Designing a minibinder against a Bhargavaea GrpB domain

The target is a GrpB domain from Bhargavaea, a predicted nucleotidyltransferase of the UPF0157 family. Its site spans helices, strands and loops, mixing nonpolar side chains with histidines and charged residues.

Target sequence: MRNLEMVAYRREWATEFKETARKLKKILGENLTDIHHIGSTSIPGMAAKPVIDILVEVRDIGELETFNHQMELEGFVARGEHGVPGRRYFVRAEGNVHTHHVHMFANGSDQVKRHLAFRDYLRKHPVEAERYRSLKMRIAEEGVKDVKLYQERKAPLIRELQESAEKWMEARNAKTP

The starting binder has 75 residues in three helices: QFSLEELKEKLKEVKEEYDKYKKDMSDEDNLDKVYKLFEEFVEILEEVDEDEKEEAEELYKEVENIAFLLQLEEY

Predicted complex (target, then binder):
Amino acid sequence: MRNLEMVAYRREWATEFKETARKLKKILGENLTDIHHIGSTSIPGMAAKPVIDILVEVRDIGELETFNHQMELEGFVARGEHGVPGRRYFVRAEGNVHTHHVHMFANGSDQVKRHLAFRDYLRKHPVEAERYRSLKMRIAEEGVKDVKLYQERKAPLIRELQESAEKWMEARNAKTP
Amino acid sequence: QFSLEELKEKLKEVKEEYDKYKKDMSDEDNLDKVYKLFEEFVEILEEVDEDEKEEAEELYKEVENIAFLLQLEEY
């Protein structure tokens, strides 16, 4: 059973993302077309598990296994799709404690667009971000230690926020000069 | 060989199993079943006739939505 560790936002997370992004750009070279900080650590002020989630867009997803050894030399263990079709997933950990999750998808995939929509929505809507932060803090204050129970309790709000983010992004895309 | 109806039935199985998982997210067997159903859906999708492919891809968007939600719920 993994234990929940919820912490207040730390501005060092942006620096950790940038340092890791630099390493990933070096490993992947021209196959990497874009790289993004995602997840709760990418939203200023958001309480989070201190795991840096990284979204990478690649030119050729089919080549990614050729980079697994280089990724491992930097501490990133390949997990393949790990249940998500079209993904290549990597974990970096210190002992049994995950520190980084890397999600790689083909450039321009819908998965990429949707992750960014969710992130950008919360960055731009502080009232909604506070709803999410407050829920997380309430779960932690109730003494929930089981990561899966924590995920279960927050999932309904996540689904609501995801729907709002999609509508918001669609409205933005409908604006044409 | 495979048909659009087989994809629709598989999608129903995906949704039913995801609903079970949502009710008890600590049961990793249910999550593994959802992942296996994703694989099966993709296998059928790859065999769909060209004239059904556009509608089949619309069904796949629903699978991708569930896969996206699973990732988002992990954050």
């Amino acid at each position: 059973m993994r234990n929940l560790e919820m912490v207040a936002y730390r501005r060092e997370w942006a620096t950790e993302f940038k340092e890791t992004a630099r390493k990933l750009k070096k490993i992947l070279g021209e196959n990497l077309t874009d790289i993004h900080h995602i997840g709760s650590t990418s939203i200023p002020g958001m309480a989070a598990k201190p795991v840096i989630d990284i979204l990478v867009e690649v030119r050729d997803i089919g080549e990614l296994e050729t980079f697994n050894h280089q990724m491992e030399l930097e501490g990133f263990v390949a997990r393949g799709e790990h249940g998500v079709p079209g993904r290549r997933y990597f974990v970096r950990a210190e002992g049994n404690v995950h520190t980084h999750h890397v999600h790689m998808f083909a450039n321009g995939s819908d998965q990429v667009k949707r992750h960014l929509a969710f992130r950008d929505y919360l960055r731009k809507h502080p009232v909604e971000a506070e709803r999410y932060r407050s829920l997380k803090m309430r779960i932690a204050e109730e003494g929930v230690k089981d990561v899966k129970l924590y995920q279960e309790r927050k999932a309904p709000l996540i689904r609501e926020l995801q729907e709002s983010a999609e509508k918001w992004m669609e409205a933005r895309n409908a604006k044409t000069p | 060989q495979f048909s659009l109806e087989e994809l629709k039935e598989k999608l129903k199985e995906v949704k039913e199993e995801y609903d079970k998982y949502k009710k008890d997210m600590s049961d990793e067997d249910n999550l593994d079943k959802v992942y296996k159903l994703f694989e099966e859906f993709v296998e059928i999708l790859e065999e769909v006739d060209e004239d059904e492919k556009e509608e089949a891809e619309e069904l796949y968007k629903e699978v991708e939505n569930i896969a996206f939600l699973l990732q988002l719920e992990e954050y």

Helix 3 and the binder's tail supply most of the starting interface. All structures and changes in binding described here come from computer prediction, not laboratory measurement.

Problem 1. What happens on changing the binder's glutamine 71 to methionine, in helix 3?

Solution. The substitution is computed to be favorable and is carried forward. Gln71 hydrogen-bonds to the target's Arg87 and Gln111. Met71 gives up those bonds, stays against target His115 and reaches His103 and Phe105. A flexible, nonpolar chain probably fits these rings better than an amide does.

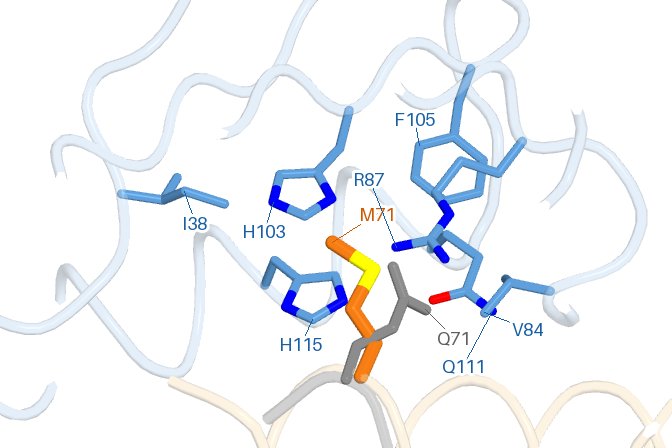
Glutamine 71 to methionine near target Arg87, His103, Phe105 and His115, with the old side chain gray, the new one orange and target residues blue. The close-ups each come from a single predicted structure, whose polar contacts are dashed; some don't hold up in repeat predictions, and the text doesn't count them.

Problem 2. Does shortening glutamate 28 to aspartate, in helix 2, matter?

Solution. It is computed to be neutral, so Glu28 stays. Packing against the target's Lys148 gives way to a salt bridge with the same lysine, apparently an even trade.

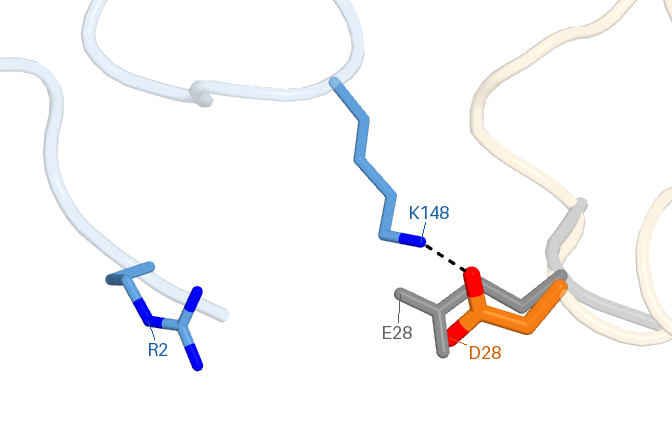
Glutamate 28 to aspartate, with target Arg2 and Lys148.

Problem 3. How does changing phenylalanine 38 to glutamate, also in helix 2, fare?

Solution. This step is computed to be neutral and is not kept. Either side chain rests against the target's Pro85, suggesting that this loop contact does not need an aromatic ring.

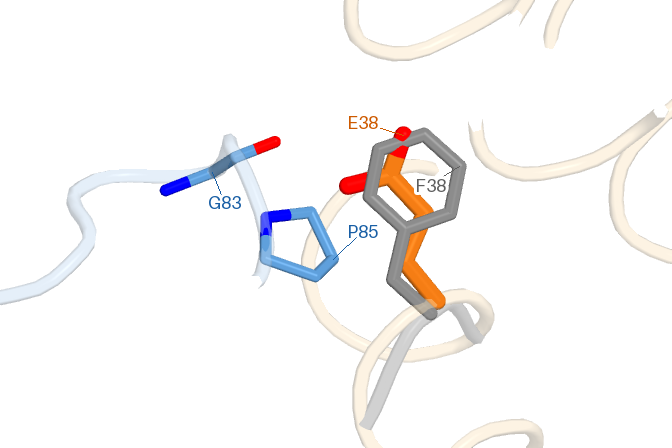
Phenylalanine 38 to glutamate, with target Gly83 and Pro85.

Problem 4. What follows from changing tyrosine 18 to isoleucine in helix 1 and tyrosine 35 to leucine in helix 2?

Solution. The pair is computed to be strongly unfavorable and is dropped. Beforehand, Tyr18 grazes the target's Arg159 and Tyr35 lies against its Gly83. Afterward the binder cannot be placed reliably. The rings may support the helical bundle as well as the interface, but neither substitution can be blamed alone.

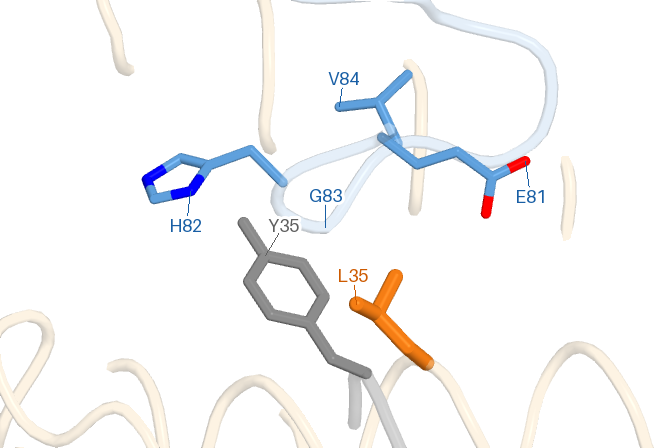
Tyrosine 35 to leucine, with target Glu81, His82, Gly83 and Val84.

Problem 5. Back in helix 3, what about methionine 71 to tyrosine?

Solution. The change is computed to be strongly unfavorable, and Met71 stays. Tyr71 still meets the target's His103 and His115 but loses Phe105. Elsewhere, binder Asn65 loses its hydrogen bond to target Arg114, and binder Tyr75 leaves target Ile38. The rigid ring may be too bulky here, displacing the helix.

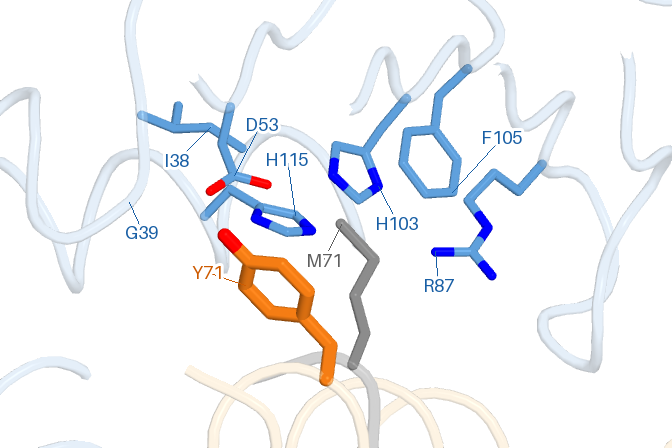
Methionine 71 to tyrosine, with target Ile38, His103, Phe105 and His115.

Problem 6. What is the effect of changing leucine 31 to tyrosine in helix 2?

Solution. It is computed to be strongly unfavorable and is discarded. Leu31 only brushes the target's Lys148, and Tyr31 finds no lasting partner. Binder Met25 loses its backbone hydrogen bond to target Glu152, while binder Lys22 stops packing against target Arg159. The larger residue perhaps distorts the region around the binder's first loop.

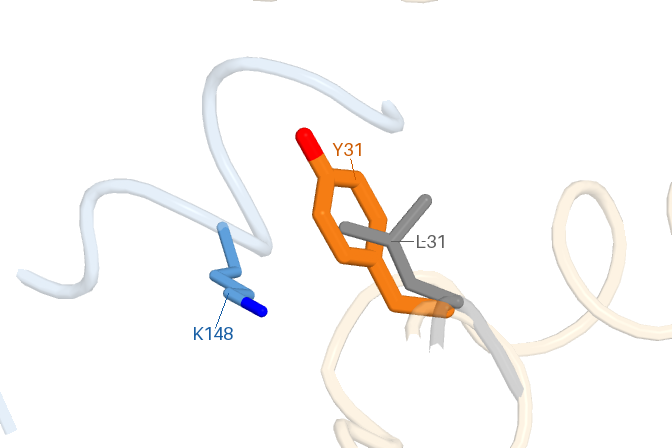
Leucine 31 to tyrosine, with target Lys148.

Problem 7. How does the design respond to changing leucine 72 to methionine, late in helix 3?

Solution. This substitution is computed to be unfavorable, so Leu72 remains. Both residues touch the target's His115, Phe118 and Ile158, but methionine loses Gln162. Since both are nonpolar, leucine's compact, branched shape is the likely advantage.

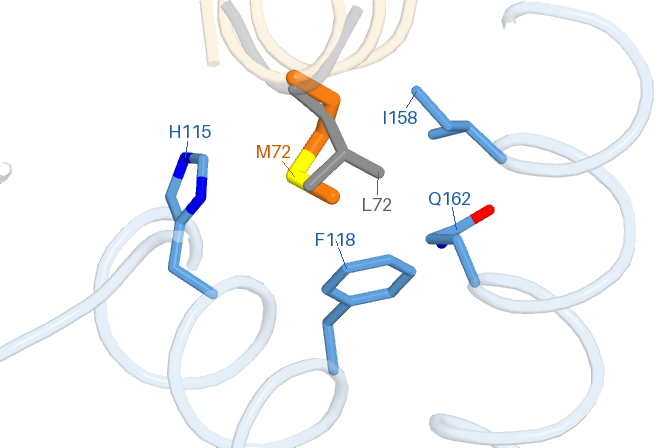
Leucine 72 to methionine, with target His115, Phe118, Ile158 and Gln162.

Problem 8. At the same position, what about leucine 72 to tyrosine?

Solution. Tyrosine is computed to be strongly unfavorable and is rejected. No dependable binding arrangement emerges, so its contacts are unknown. The space leucine fills beside the target's Phe118 and Ile158 plausibly cannot take a long ring with a polar tip.

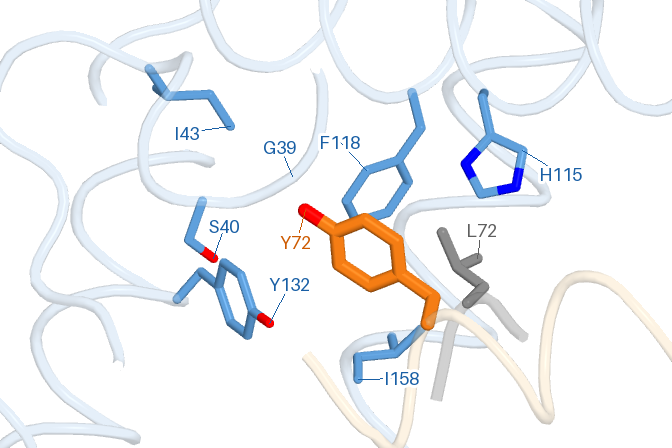
Leucine 72 to tyrosine, with target His115, Phe118, Tyr132 and Ile158.

Problem 9. What comes of changing phenylalanine 68 to leucine, one turn earlier in helix 3?

Solution. The result is computed to be neutral, and Phe68 stays. Leucine loses the target's Gln111 but retains Arg114, His115 and Gln162, so a smaller nonpolar group seems enough to cover this patch.

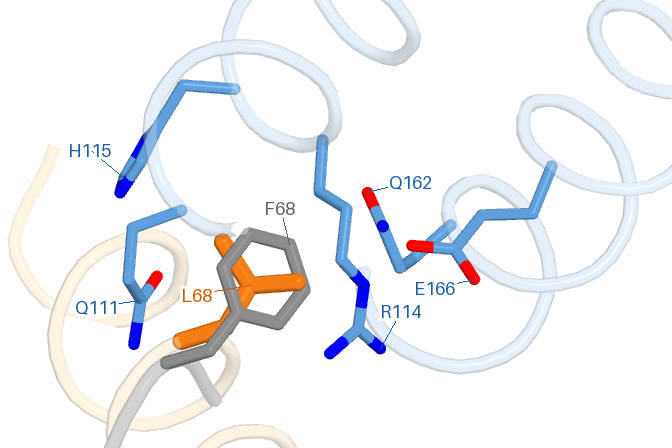
Phenylalanine 68 to leucine, with target Gln111, Arg114, His115 and Gln162.

Problem 10. How do methionine 25 to glutamine, in the first loop, and alanine 67 to leucine, in helix 3, fare together?

Solution. They are computed to be strongly unfavorable, and neither is kept. Met25 lies against the target's Gln151 and Glu152, while Ala67 skims its Val84, Pro85 and Gln111. The variant's placement is too uncertain to interpret. Lost packing at 25 or crowding at 67 could each be responsible.

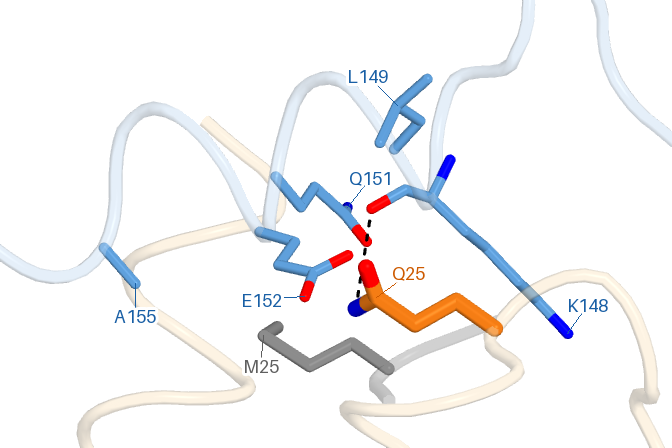
Methionine 25 to glutamine, with target Lys148, Gln151, Glu152 and Ala155.

Problem 11. What does changing phenylalanine 68 to tryptophan do in helix 3?

Solution. It is computed to be unfavorable and is set aside. Trp68 reaches the target's Phe118 and hydrogen-bonds to its Gln162, but leaves Gln111, and binder Leu72 loses target His115. Given that leucine is tolerated at 68, the extra bulk may disturb neighboring packing more than the new bond repays.

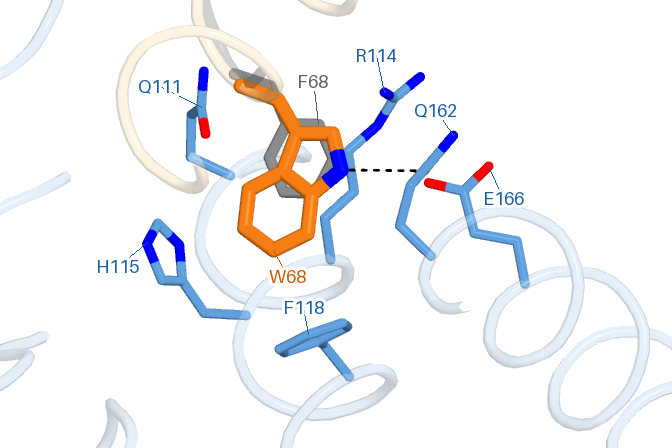
Phenylalanine 68 to tryptophan, with target Arg114, His115, Phe118 and Gln162.

Problem 12. Near the end of helix 3, what happens on changing glutamate 73 to tyrosine?

Solution. The step is computed to be favorable, and Tyr73 joins Met71 in the best design so far. Glu73 touches the target's Ala155 and forms a salt bridge with its Arg159. Tyrosine keeps the alanine contact, packs against target Ile158 and Arg159, and hydrogen-bonds to the arginine. Covering this partly nonpolar surface probably outweighs the lost charge pair.

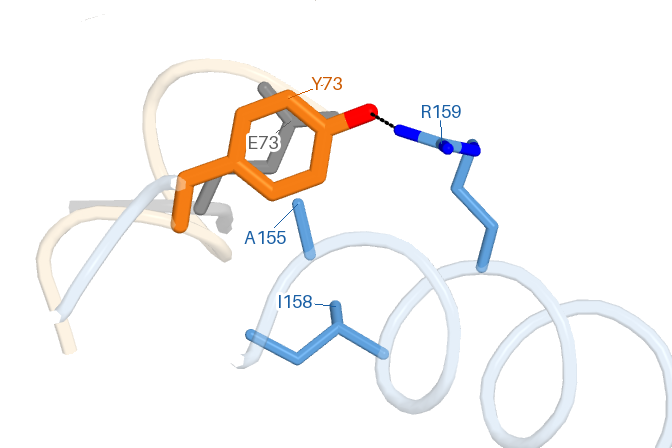
Glutamate 73 to tyrosine, with target Ala155, Ile158 and Arg159.

Problem 13. What results from changing tyrosine 60 to threonine and tyrosine 73 to phenylalanine, both in helix 3?

Solution. The combination is computed to be unfavorable, so both tyrosines stay. Phe73 preserves the ring's packing but has no hydroxyl to bond with the target's Arg159. Thr60 loses a faint contact with target Pro85, and binder Met71 leaves target Val84 and Arg87. The missing hydrogen bond is a plausible cause, though this step does not isolate it.

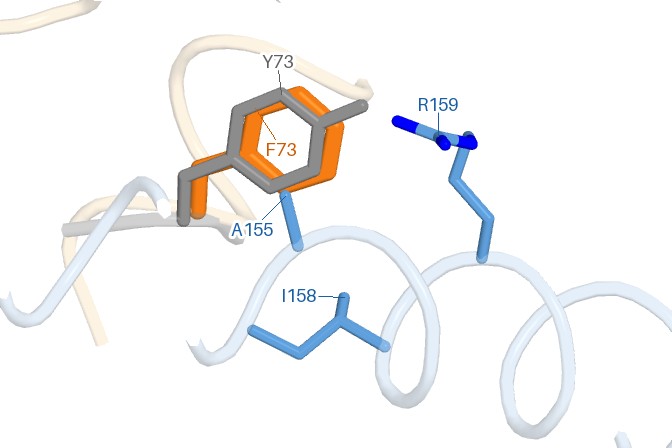
Tyrosine 73 to phenylalanine, with target Ala155, Ile158 and Arg159.

Problem 14. How does a charge reversal in helix 1, lysine 22 to glutamate, turn out?

Solution. It is computed to be neutral and is not adopted. Lys22 makes only glancing contact with the target's Glu152 and Arg159, whereas Glu22 packs against that arginine and forms a salt bridge. The cost of drawing charges away from water may cancel their attraction.

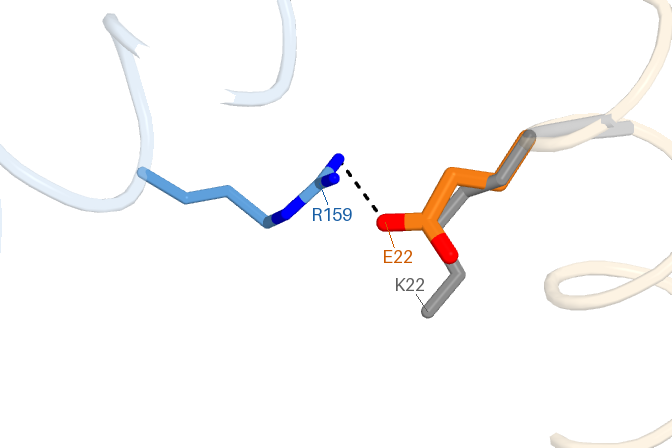
Lysine 22 to glutamate, with target Arg159.

Problem 15. What about glutamate 64 to aspartate together with leucine 69 to alanine, in helix 3?

Solution. The pair is computed to be neutral, leaving the best design so far unchanged. Asp64 adds a hydrogen bond to the target's Gln111 and a salt bridge to its Arg114, while Ala69 largely withdraws from target Gln162. Gain and loss may balance, or both may matter little.

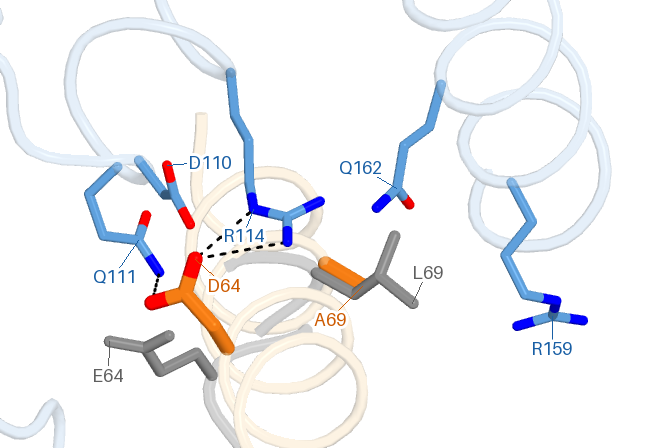
Glutamate 64 to aspartate and leucine 69 to alanine, with target Asp110, Gln111, Arg114 and Gln162.

Problem 16. In the same helix, what follows from changing leucine 69 to tyrosine?

Solution. This substitution is computed to be neutral, and Leu69 stays. Tyr69 keeps the target's Gln162 and adds Arg159, while binder Met71 loses target Val84 and Arg87. Taken with the previous step, this suggests that size matters little at 69.

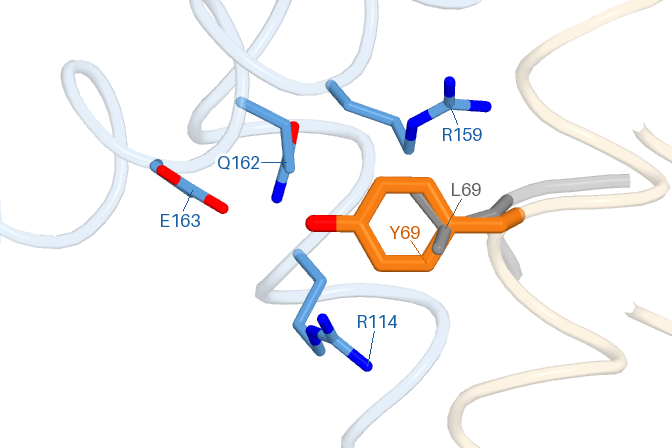
Leucine 69 to tyrosine, with target Arg114, Arg159, Gln162 and Glu163.

Problem 17. What happens on changing asparagine 65 to lysine in helix 3 and tyrosine 75 to glutamine at the binder's tail?

Solution. Together they are computed to be favorable, and both are kept. Lys65 trades a hydrogen bond with the target's Arg114 for packing against it, despite their like charges, and forms a salt bridge with target Glu166. Gln75 keeps target Gly39 and Asp53, leaves Ile38, His115 and Lys154, and gains a backbone hydrogen bond to Ser40. Binder Glu64 also adds hydrogen bonds to target Gln111. Either substitution, or both, could explain the gain.

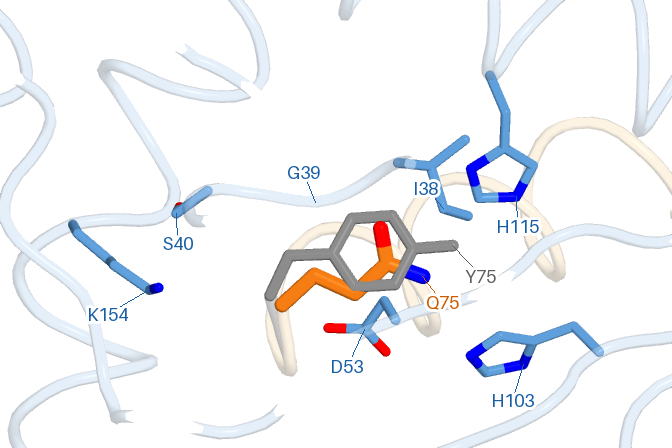
Tyrosine 75 to glutamine, with target Ile38, Gly39, Ser40, Asp53 and His115.

Problem 18. How do glutamate 64 to glycine and lysine 65 to leucine fare in helix 3?

Solution. They are computed to be neutral and are not kept. The salt bridges to the target's Arg114 and Glu166 disappear, though Gly64 retains a backbone hydrogen bond to target Gln111. Like-charge pairings with target Asp110 and Arg114 also vanish, which might compensate, but the contacts do not settle why so much can be lost.

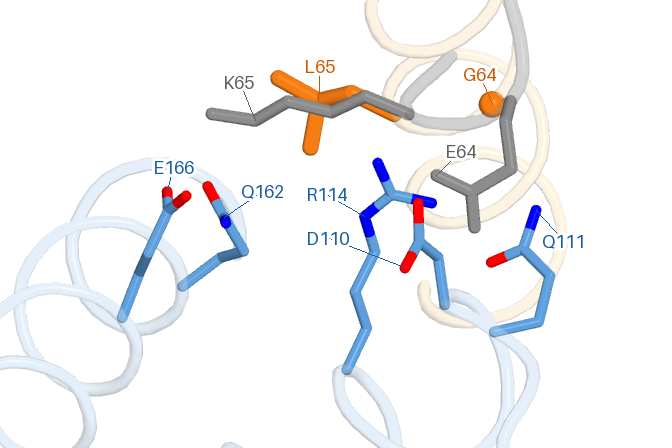
Glutamate 64 to glycine and lysine 65 to leucine, with target Asp110, Gln111, Arg114 and Glu166.

The best design overall comes from step 17 and carries Lys65, Met71, Tyr73 and Gln75. Relative to the start, this combination is computed to be strongly favorable, and its interface is predicted with confidence.

Final sequence: QFSLEELKEKLKEVKEEYDKYKKDMSDEDNLDKVYKLFEEFVEILEEVDEDEKEEAEELYKEVEKIAFLLMLYEQ

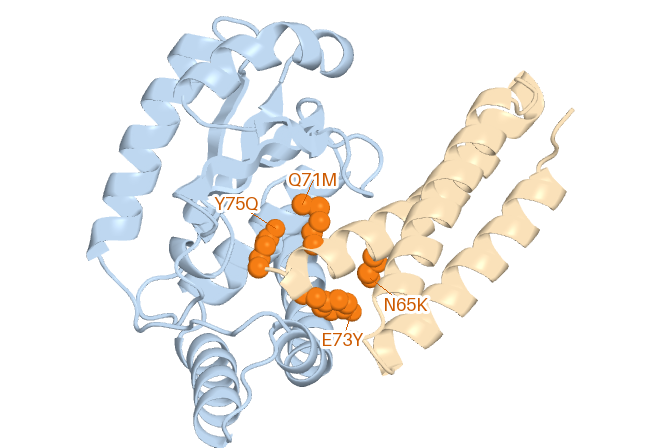
The whole final complex, with the target pale blue, the binder pale orange and side chains that differ from the start as orange spheres.

The predictions favor a binder anchored by the end of helix 3. They prefer flexible, nonpolar methionine at 71 against the target's His103, Phe105 and His115, and leucine at 72 against its Phe118 and Ile158. At 73 they favor tyrosine, which covers target Ala155 and Ile158 while bonding to Arg159. Phenylalanine or leucine serves at 68. Binder Lys65 and Gln75 are favored as a pair, although the side chains at 64 and 65 can be replaced together at no clear predicted cost.

Binder positions 22, 28, 38 and 69 tolerate the substitutions tried, and an added salt bridge alone brings no clear predicted gain. The predictions argue against tyrosine at 31, 71 or 72, methionine at 72 and tryptophan at 68. On evidence from paired substitutions only, they also favor preserving the binder's Tyr18 and Tyr35, its Met25 and Ala67, and Tyr60 alongside Tyr73.